Interviewer: The target is HmoB, a heme-degrading monooxygenase from Streptomyces, and the binder is a 79-residue minibinder.

Target sequence: MSIVKINVLTVPAEQREVLEKRFASRAGVVENSDGFEWFELLRPVEGTDNYLVYTRWRDEDSFQAWMDGPMKQAHQGGGDRPRPAASDSTVWSFEVVQQTGPKTGA

Starting binder: SAEAERRAAELLHRIQELALIMLMRLFSNPSPATIEFYREFVEEARREVEEFEGMSEAMRREMFELVEEGEELVREAEQ

Predicted complex (target, then binder):
């Protein structure tokens, strides 16, 4: 069952344009990862002041493999370091229990 | 060599992924421990790019731009 991870970003108003440019310049980076399903950067309009980075994955293992990927090639002189706890930043986790898209005529 | 080119491409991809992950994590109310965790990996990435032999100038420039952005993100998070 697919899962969703949402990073909740607190972005000062003066940094919104730069943030969006930084994300745009990284389009396509995650799409080749095993188990990757969807990515969206959501700008707040109403109801929240936070941006949301929505990602959907086949399973928790595929998400964790992607999150750990950059560190797998880290210099060995650093030793094994525990990953920061998930509670160290605002990330919401969900299972997808229903998903419906528009009907396509193709 | 073909091996050096393969290793450079793998390094570039790893740095690209690190930069995206940092952008997601360092704006999500990170703890000091989370900030230090990513600072250490950005520092390591810089060393790897500096010490890499056989990388094209264009690829090296691209990697340094990403490393510099990671360093900026760490500094912003520390404020």
């Amino acid at each position: 069952m697919s899962i969703v991870k949402i990073n909740v970003l607190t972005v000062p108003a003066e940094q919104r344009e730069v943030l969006e440019k930084r994300f745009a310049s990284r389009a396509g980076v995650v799409e080749n990862s095993d188990g990757f399903e969807w990515f969206e950067l959501l700008r707040p309009v109403e109801g929240t002041d936070n941006y949301l980075v929505y990602t959907r994955w086949r399973d928790e293992d595929s998400f964790q493999a992607w999150m750990d990927g950059p560190m797998k090639q880290a210099h060995q002189g650093g030793g094994d370091r525990p990953r920061p706890a998930a509670s160290d930043s605002t990330v919401w986790s969900f299972e997808v229990v229903q998903q419906t898209g528009p009907k396509t005529g193709a | 060599s073909a091996e050096a080119e393969r290793r450079a491409a793998e390094l570039l991809h790893r740095i690209q992924e690190l930069a995206l992950i940092m952008l997601m994590r360092l704006f999500s109310n990170p703890s000091p421990a989370t900030i230090e965790f990513y600072r250490e990996f950005v520092e390591e990435a810089r060393r790897e790019v500096e010490e890499f032999e056989g990388m094209s100038e264009a690829m090296r420039r691209e990697m340094f731009e990403l490393v510099e952005e990671g360093e900026e993100l760490v500094r912003e998070a520390e404020q």

What is the site like?

Designer: It combines nonpolar target residues, including L9, F23, V29, W66, M71 and P84, with the arginines R22, R26 and R81. All structures here, and all verdicts on binding, are computed rather than measured.

Interviewer: In binder helix 1, Q16 touches target V29, while L20 nestles among F23, R26, V29, V30 and W66. Does Q16->M with L20->P bind more tightly or more loosely than the start?

Designer: More loosely, by prediction, so the start stays. M16 still touches target V29, but P20 reaches only R26. Proline probably disturbs both helix and packing, though the substitutions aren't separated.

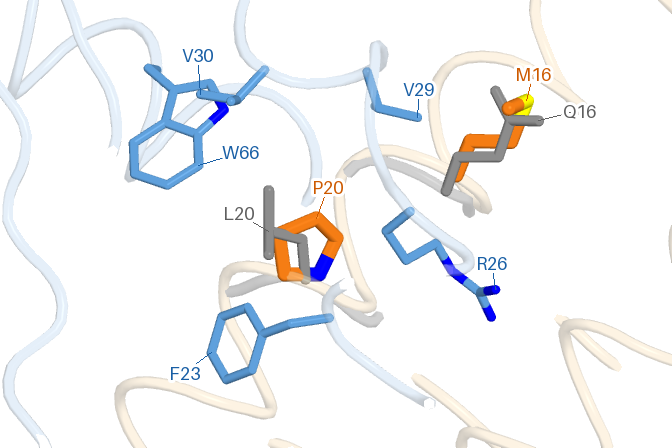
L20->P and Q16->M, with old side chains gray, new ones orange, and target F23, R26, V29, V30 and W66 blue. These views use one predicted model apiece and draw its polar contacts as dashes; the description keeps to bonds found in a majority of the models.

Interviewer: A33, in binder helix 2, only grazes target P84. Where does A33->V stand?

Designer: Level with the start in predicted binding, and it isn't kept. Valine finds no lasting contact, which may be why it changes so little.

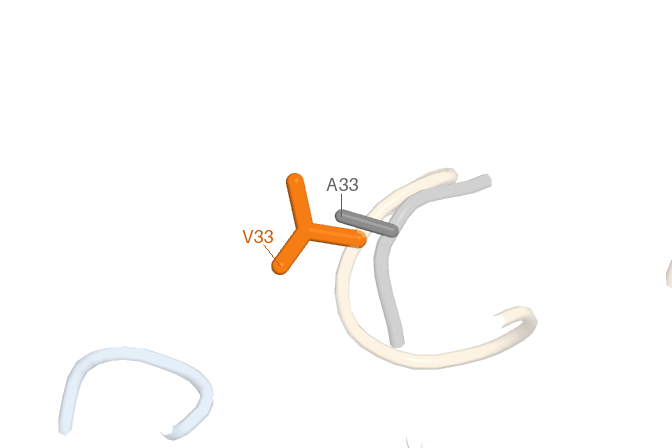
A33->V, with no target residue near enough to draw.

Interviewer: Binder F27, in helix 1, touches target L9, V11 and L19 and bonds to T10's backbone. Loop residue S31 hydrogen-bonds to target D88, F37 in helix 2 meets target M71, R83 and P84, and E76 in helix 3 pairs with target R22. Sort the combination F27->H, S31->R, F37->L and E76->K: stronger, weaker or unchanged?

Designer: Predicted stronger, making it the best design so far. H27 keeps all but target V11, R31 keeps a backbone bond to target D88, L37 touches target R81 and P84, and K76 loses the salt bridge. These contacts don't explain the gain.

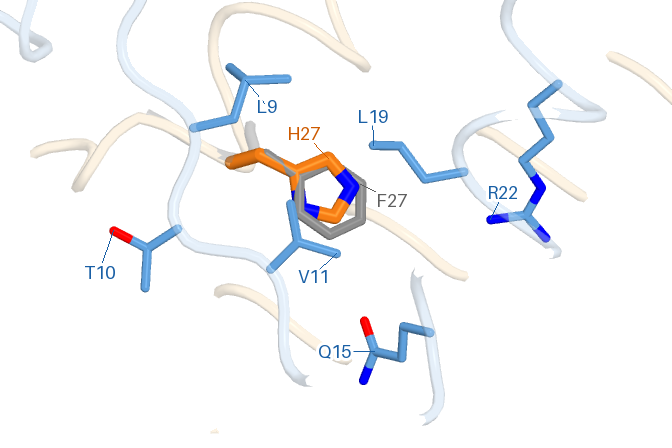
F27->H beside target L9, T10, V11, Q15, L19 and R22.

Interviewer: Binder L37 now rests on target R81 and P84, and K76 just brushes target Q15. With L37->Y and K76->E, would binding strengthen?

Designer: Yes, it is expected to, and both carry forward. Y37 lies against target M71, R83 and P84, and E76 regains the salt bridge to target R22. The broad ring, the charge pairing or both could be responsible.

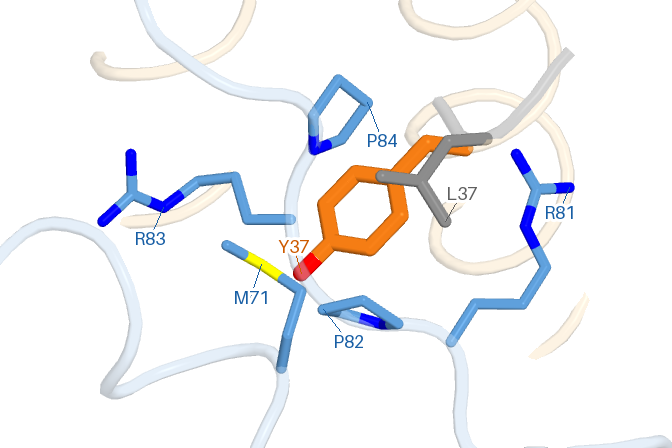
L37->Y among target M71, R81, P82, R83 and P84.

Interviewer: R14, in binder helix 1, lies along target P70, Q73 and A74. Is R14->F tighter or looser?

Designer: Looser in the prediction, so R14 stays. Phenylalanine keeps target Q73 and A74 but misses P70. A long, flexible side chain may follow this partly polar surface better than a rigid ring.

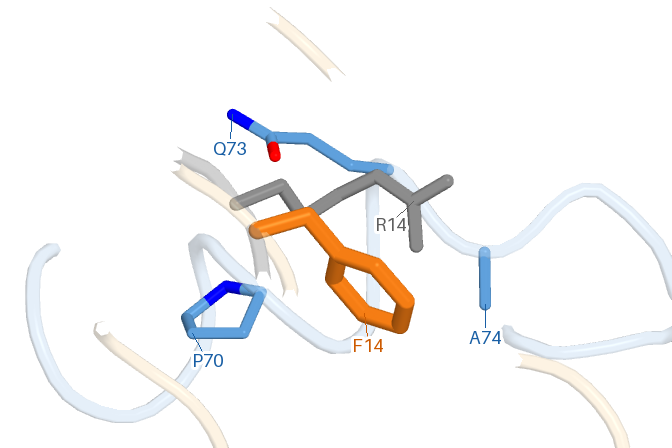
R14->F near target P70, Q73 and A74.

Interviewer: L23, also in helix 1, sits against target R22 and F23. Where does L23->V place?

Designer: Behind the best design so far in computed binding, so it is dropped. Valine has the same partners, but it is shorter and less suited to a helix, so it may fit less snugly.

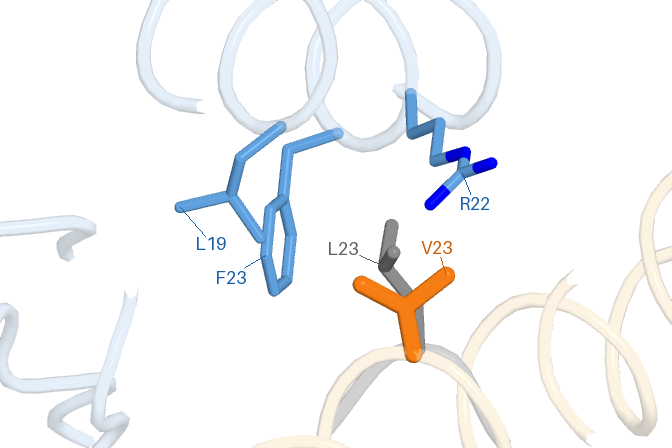
L23->V facing target L19, R22 and F23.

Interviewer: F41, in binder helix 2, contacts target M71 and A74. Is F41->Y stronger, weaker or no change?

Designer: No change is predicted, and F41 remains. Tyrosine keeps those partners and adds a hydrogen bond to target G78's backbone. That bond may only repay the cost of taking the hydroxyl out of water.

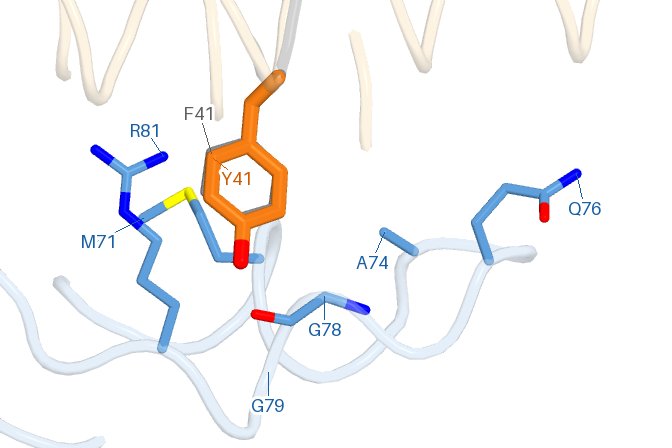
F41->Y with target M71, A74, Q76, G78, G79 and R81.

Interviewer: Binder E17, in helix 1, touches target V29 and hydrogen-bonds to W66. H27 meets target L9, T10 and L19, A33 skims target R81 and P84, and Y37 covers target M71, R83 and P84. Would E17->K, H27->F, A33->E and Y37->F together strengthen binding?

Designer: No, predicted binding weakens greatly, and none is kept. K17 touches target V29, W66 and P70 without the hydrogen bond. F27 adds target V11, E33 has no stable partner, and F37 trades target R83 for R81. The charge reversal at 17 is a plausible cause, but it isn't isolated.

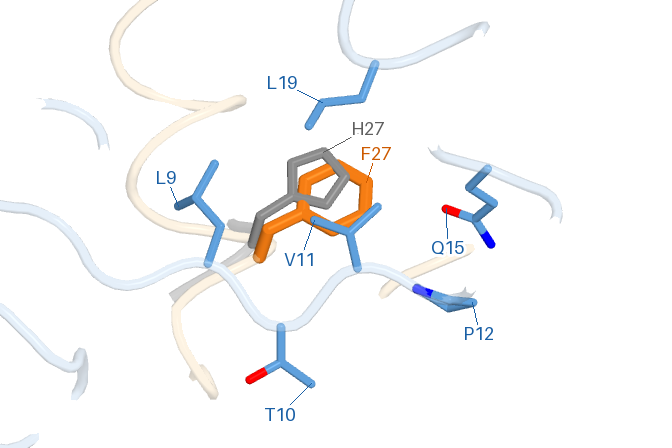
H27->F beside target L9, T10, V11, P12, Q15 and L19.

Interviewer: T34, in binder helix 2, hydrogen-bonds to target D88. Does T34->Q tighten or loosen binding?

Designer: It tightens modelled binding and joins the best design so far. Glutamine gives up that bond and lies against target P84 and A86, while binder A33 settles onto P84 too. The longer side chain may fit this target loop better.

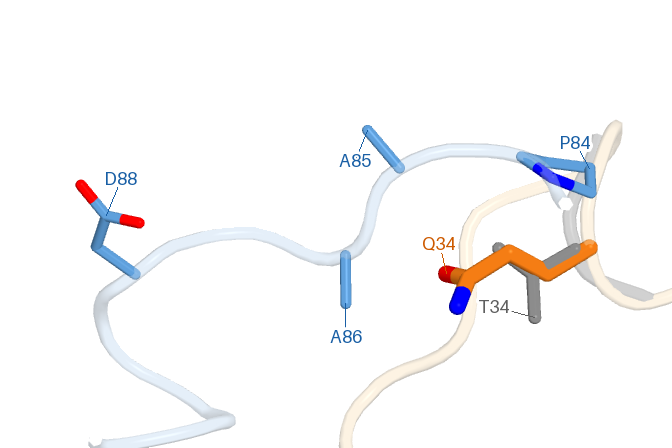
T34->Q near target P84, A85, A86 and D88.

Interviewer: Binder L20 occupies the target pocket of F23, R26, V29, V30 and W66. H27 meets target L9, T10 and L19, loop residue S28 bonds to target V8 and T90, and E76 pairs with target R22. Where does a variant with L20->I, H27->T, S28->Y and E76->Y stand?

Designer: Far behind in predicted binding, and it is set aside. The binder sits differently. I20 loses target V30 and W66, T27 bonds to target N7, Y28 meets target M67 and V91, and Y76 has no regular partner. Tyrosine may be too bulky for serine's place, though any of these substitutions could contribute.

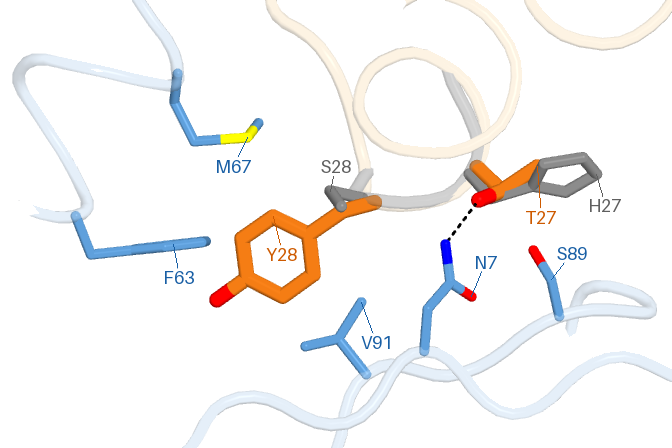
S28->Y and H27->T, with the old binder overlaid on the new pose, near target N7, F63, M67, S89 and V91.

Interviewer: With binder L20 in that pocket and Y37 on target M71, R83 and P84, how would you classify L20->M plus Y37->V?

Designer: As a much weaker binder, computationally, so neither stays. M20 reaches target F39 but leaves V29 and V30, and V37 retains only target P84. Binder E17 also loses its bonds to target S33 and W66. Both patches probably suffer.

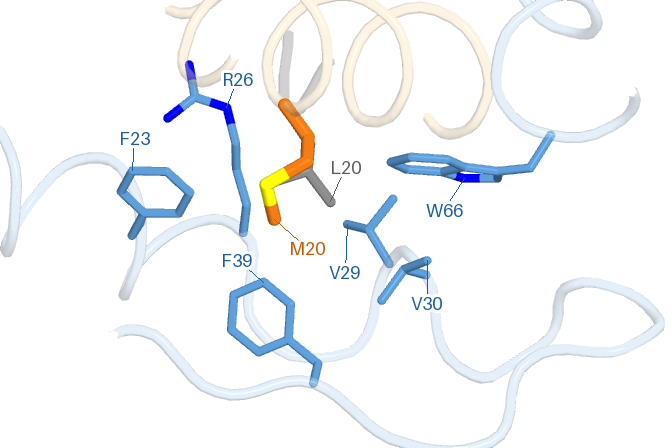
L20->M among target F23, R26, V29, V30, F39 and W66.

Interviewer: Besides L20 in its pocket, binder Q34 touches target P84 and A86. In helix 3, L66 touches target R26, while E69 pairs with R26 and contacts R22. Would L20->W, Q34->Y, L66->D and E69->Q make binding stronger?

Designer: No, it is expected to fall sharply, and all are discarded. W20 adds target F39 and V53, Y34 keeps target P84, and target R26 takes a salt bridge from D66 and a hydrogen bond from Q69. But binder E17 loses its bond to target W66, and binder M24 leaves target F23. Tryptophan may crowd its neighbors, although the other substitutions could also matter.

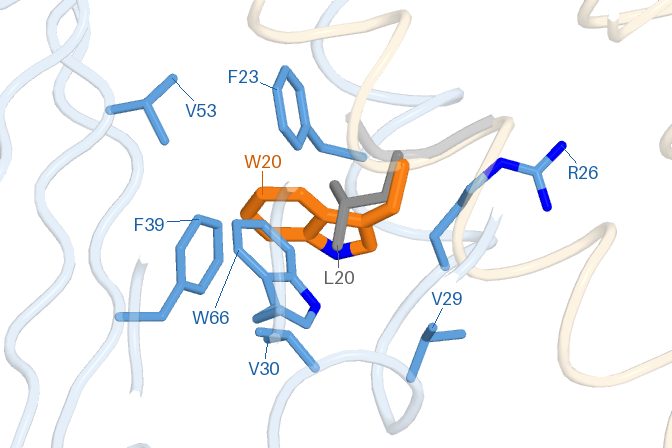
L20->W among target F23, R26, V29, V30, F39, V53 and W66.

Interviewer: Binder L66 leans on target R26. Does L66->V alone bind more tightly or more loosely?

Designer: More tightly, the prediction says, and it carries forward. Valine still touches target R26, while binder H13, S28 and L73 gain packing against target V29, T90 and R22, respectively. The smaller side chain may let the binder settle more closely.

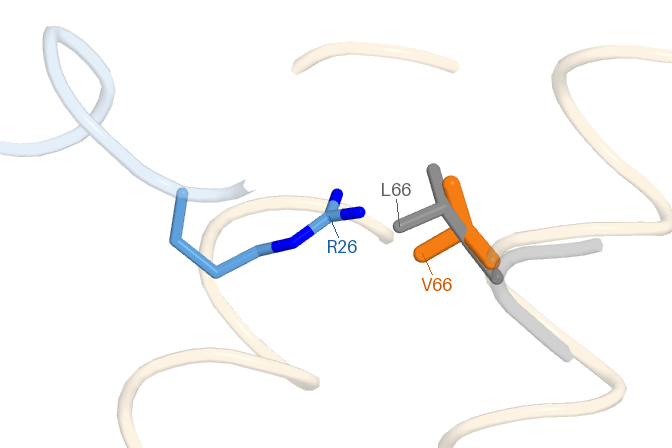
L66->V beside target R26.

Interviewer: Binder L23 contacts target R22 and F23, and Y37 now spans target M71, R81, R83 and P84. Where does L23->Y with Y37->E rank?

Designer: Far behind the best design so far in modelled binding, so neither is adopted. Y23 adds target L19, but E37 holds no steady contact despite the nearby arginines. Extra bulk at 23 and the missing ring at 37 could each hurt.

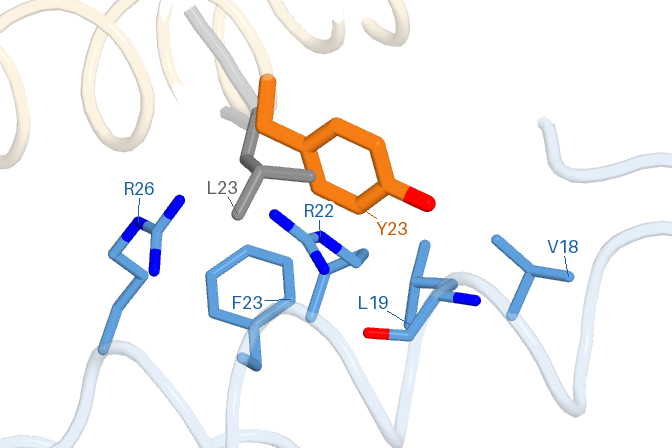
L23->Y near target V18, L19, R22, F23 and R26.

Interviewer: L20->G removes the binder side chain lying among target F23, R26, V29, V30 and W66. Stronger, weaker or unchanged?

Designer: Far weaker by prediction, so leucine stays. Glycine makes no lasting contact, and binder E17 loses its bonds to target S33 and W66. An empty pocket and a more flexible helix are the likely reasons.

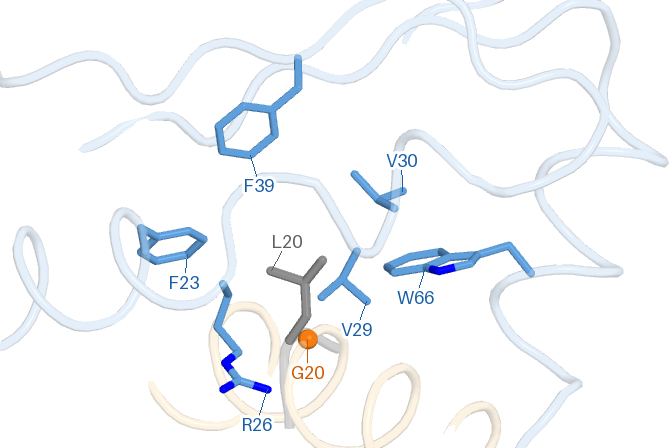
L20->G with target F23, R26, V29, V30, F39 and W66.

Interviewer: Return to binder L23, against target R22 and F23. Would L23->Y by itself strengthen binding?

Designer: No, computed binding drops steeply even with Y37 intact, and L23 is retained. Tyrosine adds target L19, but binder L20 loses target V29, and binder L73 and E76 lose target R22. The ring seems too large for this spot.

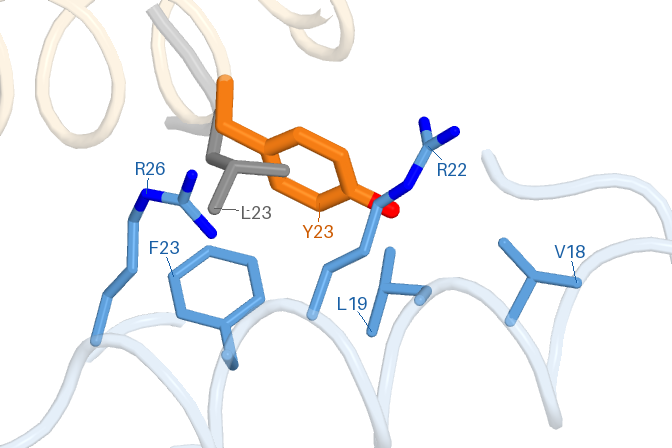
L23->Y facing target V18, L19, R22, F23 and R26.

Interviewer: Binder E17 touches target V29 and bonds to S33 and W66. H27 touches target L9 and L19 and bonds backbone to backbone with T10. Where does E17->L with H27->L stand?

Designer: Behind in predicted binding, so it isn't kept. L17 touches target V29 and W66 without hydrogen bonds, and L27 keeps only target L19. Binder L20 also loses target V29 and W66. The lost polar bonds may help position helix 1, but neither substitution is isolated.

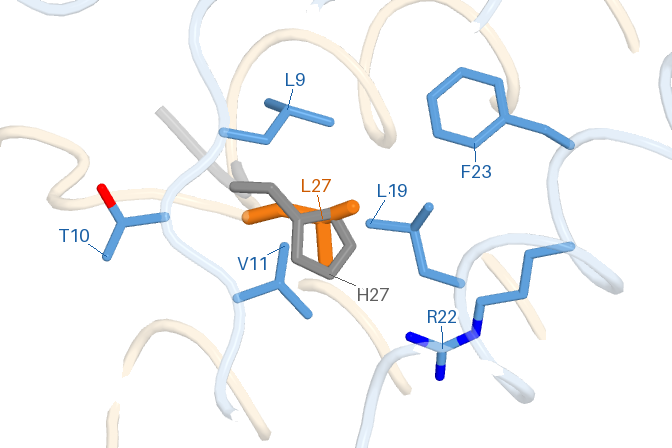
H27->L beside target L9, T10, V11, L19, R22 and F23.

Interviewer: Which design is best overall?

Designer: The one carrying F27->H, S31->R, T34->Q, F37->Y and L66->V relative to the start. It is predicted to bind far better than the start, with a confidently modelled interface.

Final sequence: SAEAERRAAELLHRIQELALIMLMRLHSNPRPAQIEYYREFVEEARREVEEFEGMSEAMRREMFEVVEEGEELVREAEQ

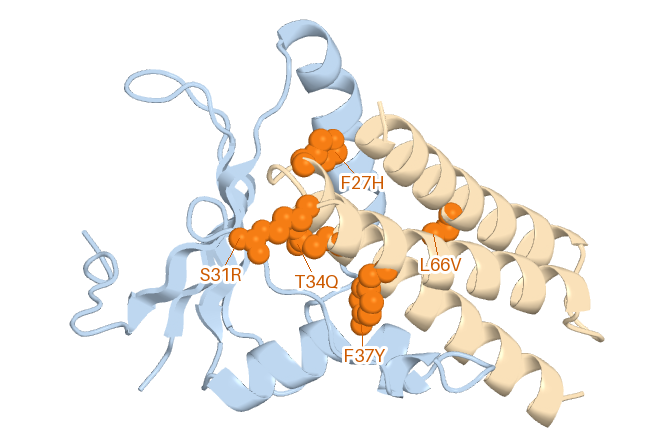
The final complex, with the target pale blue, the binder pale orange, and side chains that differ from the start as orange spheres.

Interviewer: What does this target want from a binder?

Designer: The predictions favor a closely fitted nonpolar face on binder helix 1: L20 in the pocket by target F23 and W66, and L23 against target R22 and F23. Every variant replacing either leucine falls behind, although only glycine is tested alone at 20. Binder I21 and M24 extend that face but are never varied.

Around it, they favor polar binder residues: R14 along target P70, E17 bonding to target S33 and W66, and H27 and a small S28 meeting the target backbone. The evidence for 17, 27 and 28 comes only from combined substitutions.

On binder helix 2, the favored design has glutamine at 34 and tyrosine at 37, whose ring covers target M71 and P84, while 41 accepts phenylalanine or tyrosine. On helix 3, it has valine at 66 and glutamates facing target R22 and R26, though a variant can improve while losing E76's salt bridge.

The predictions argue against emptying or overfilling the pocket at binder position 20, valine or tyrosine at 23, phenylalanine at 14, and probably valine or glutamate at 37. Fit appears to matter more than reach, since a side chain that touches more of the target can cost its neighbors their contacts.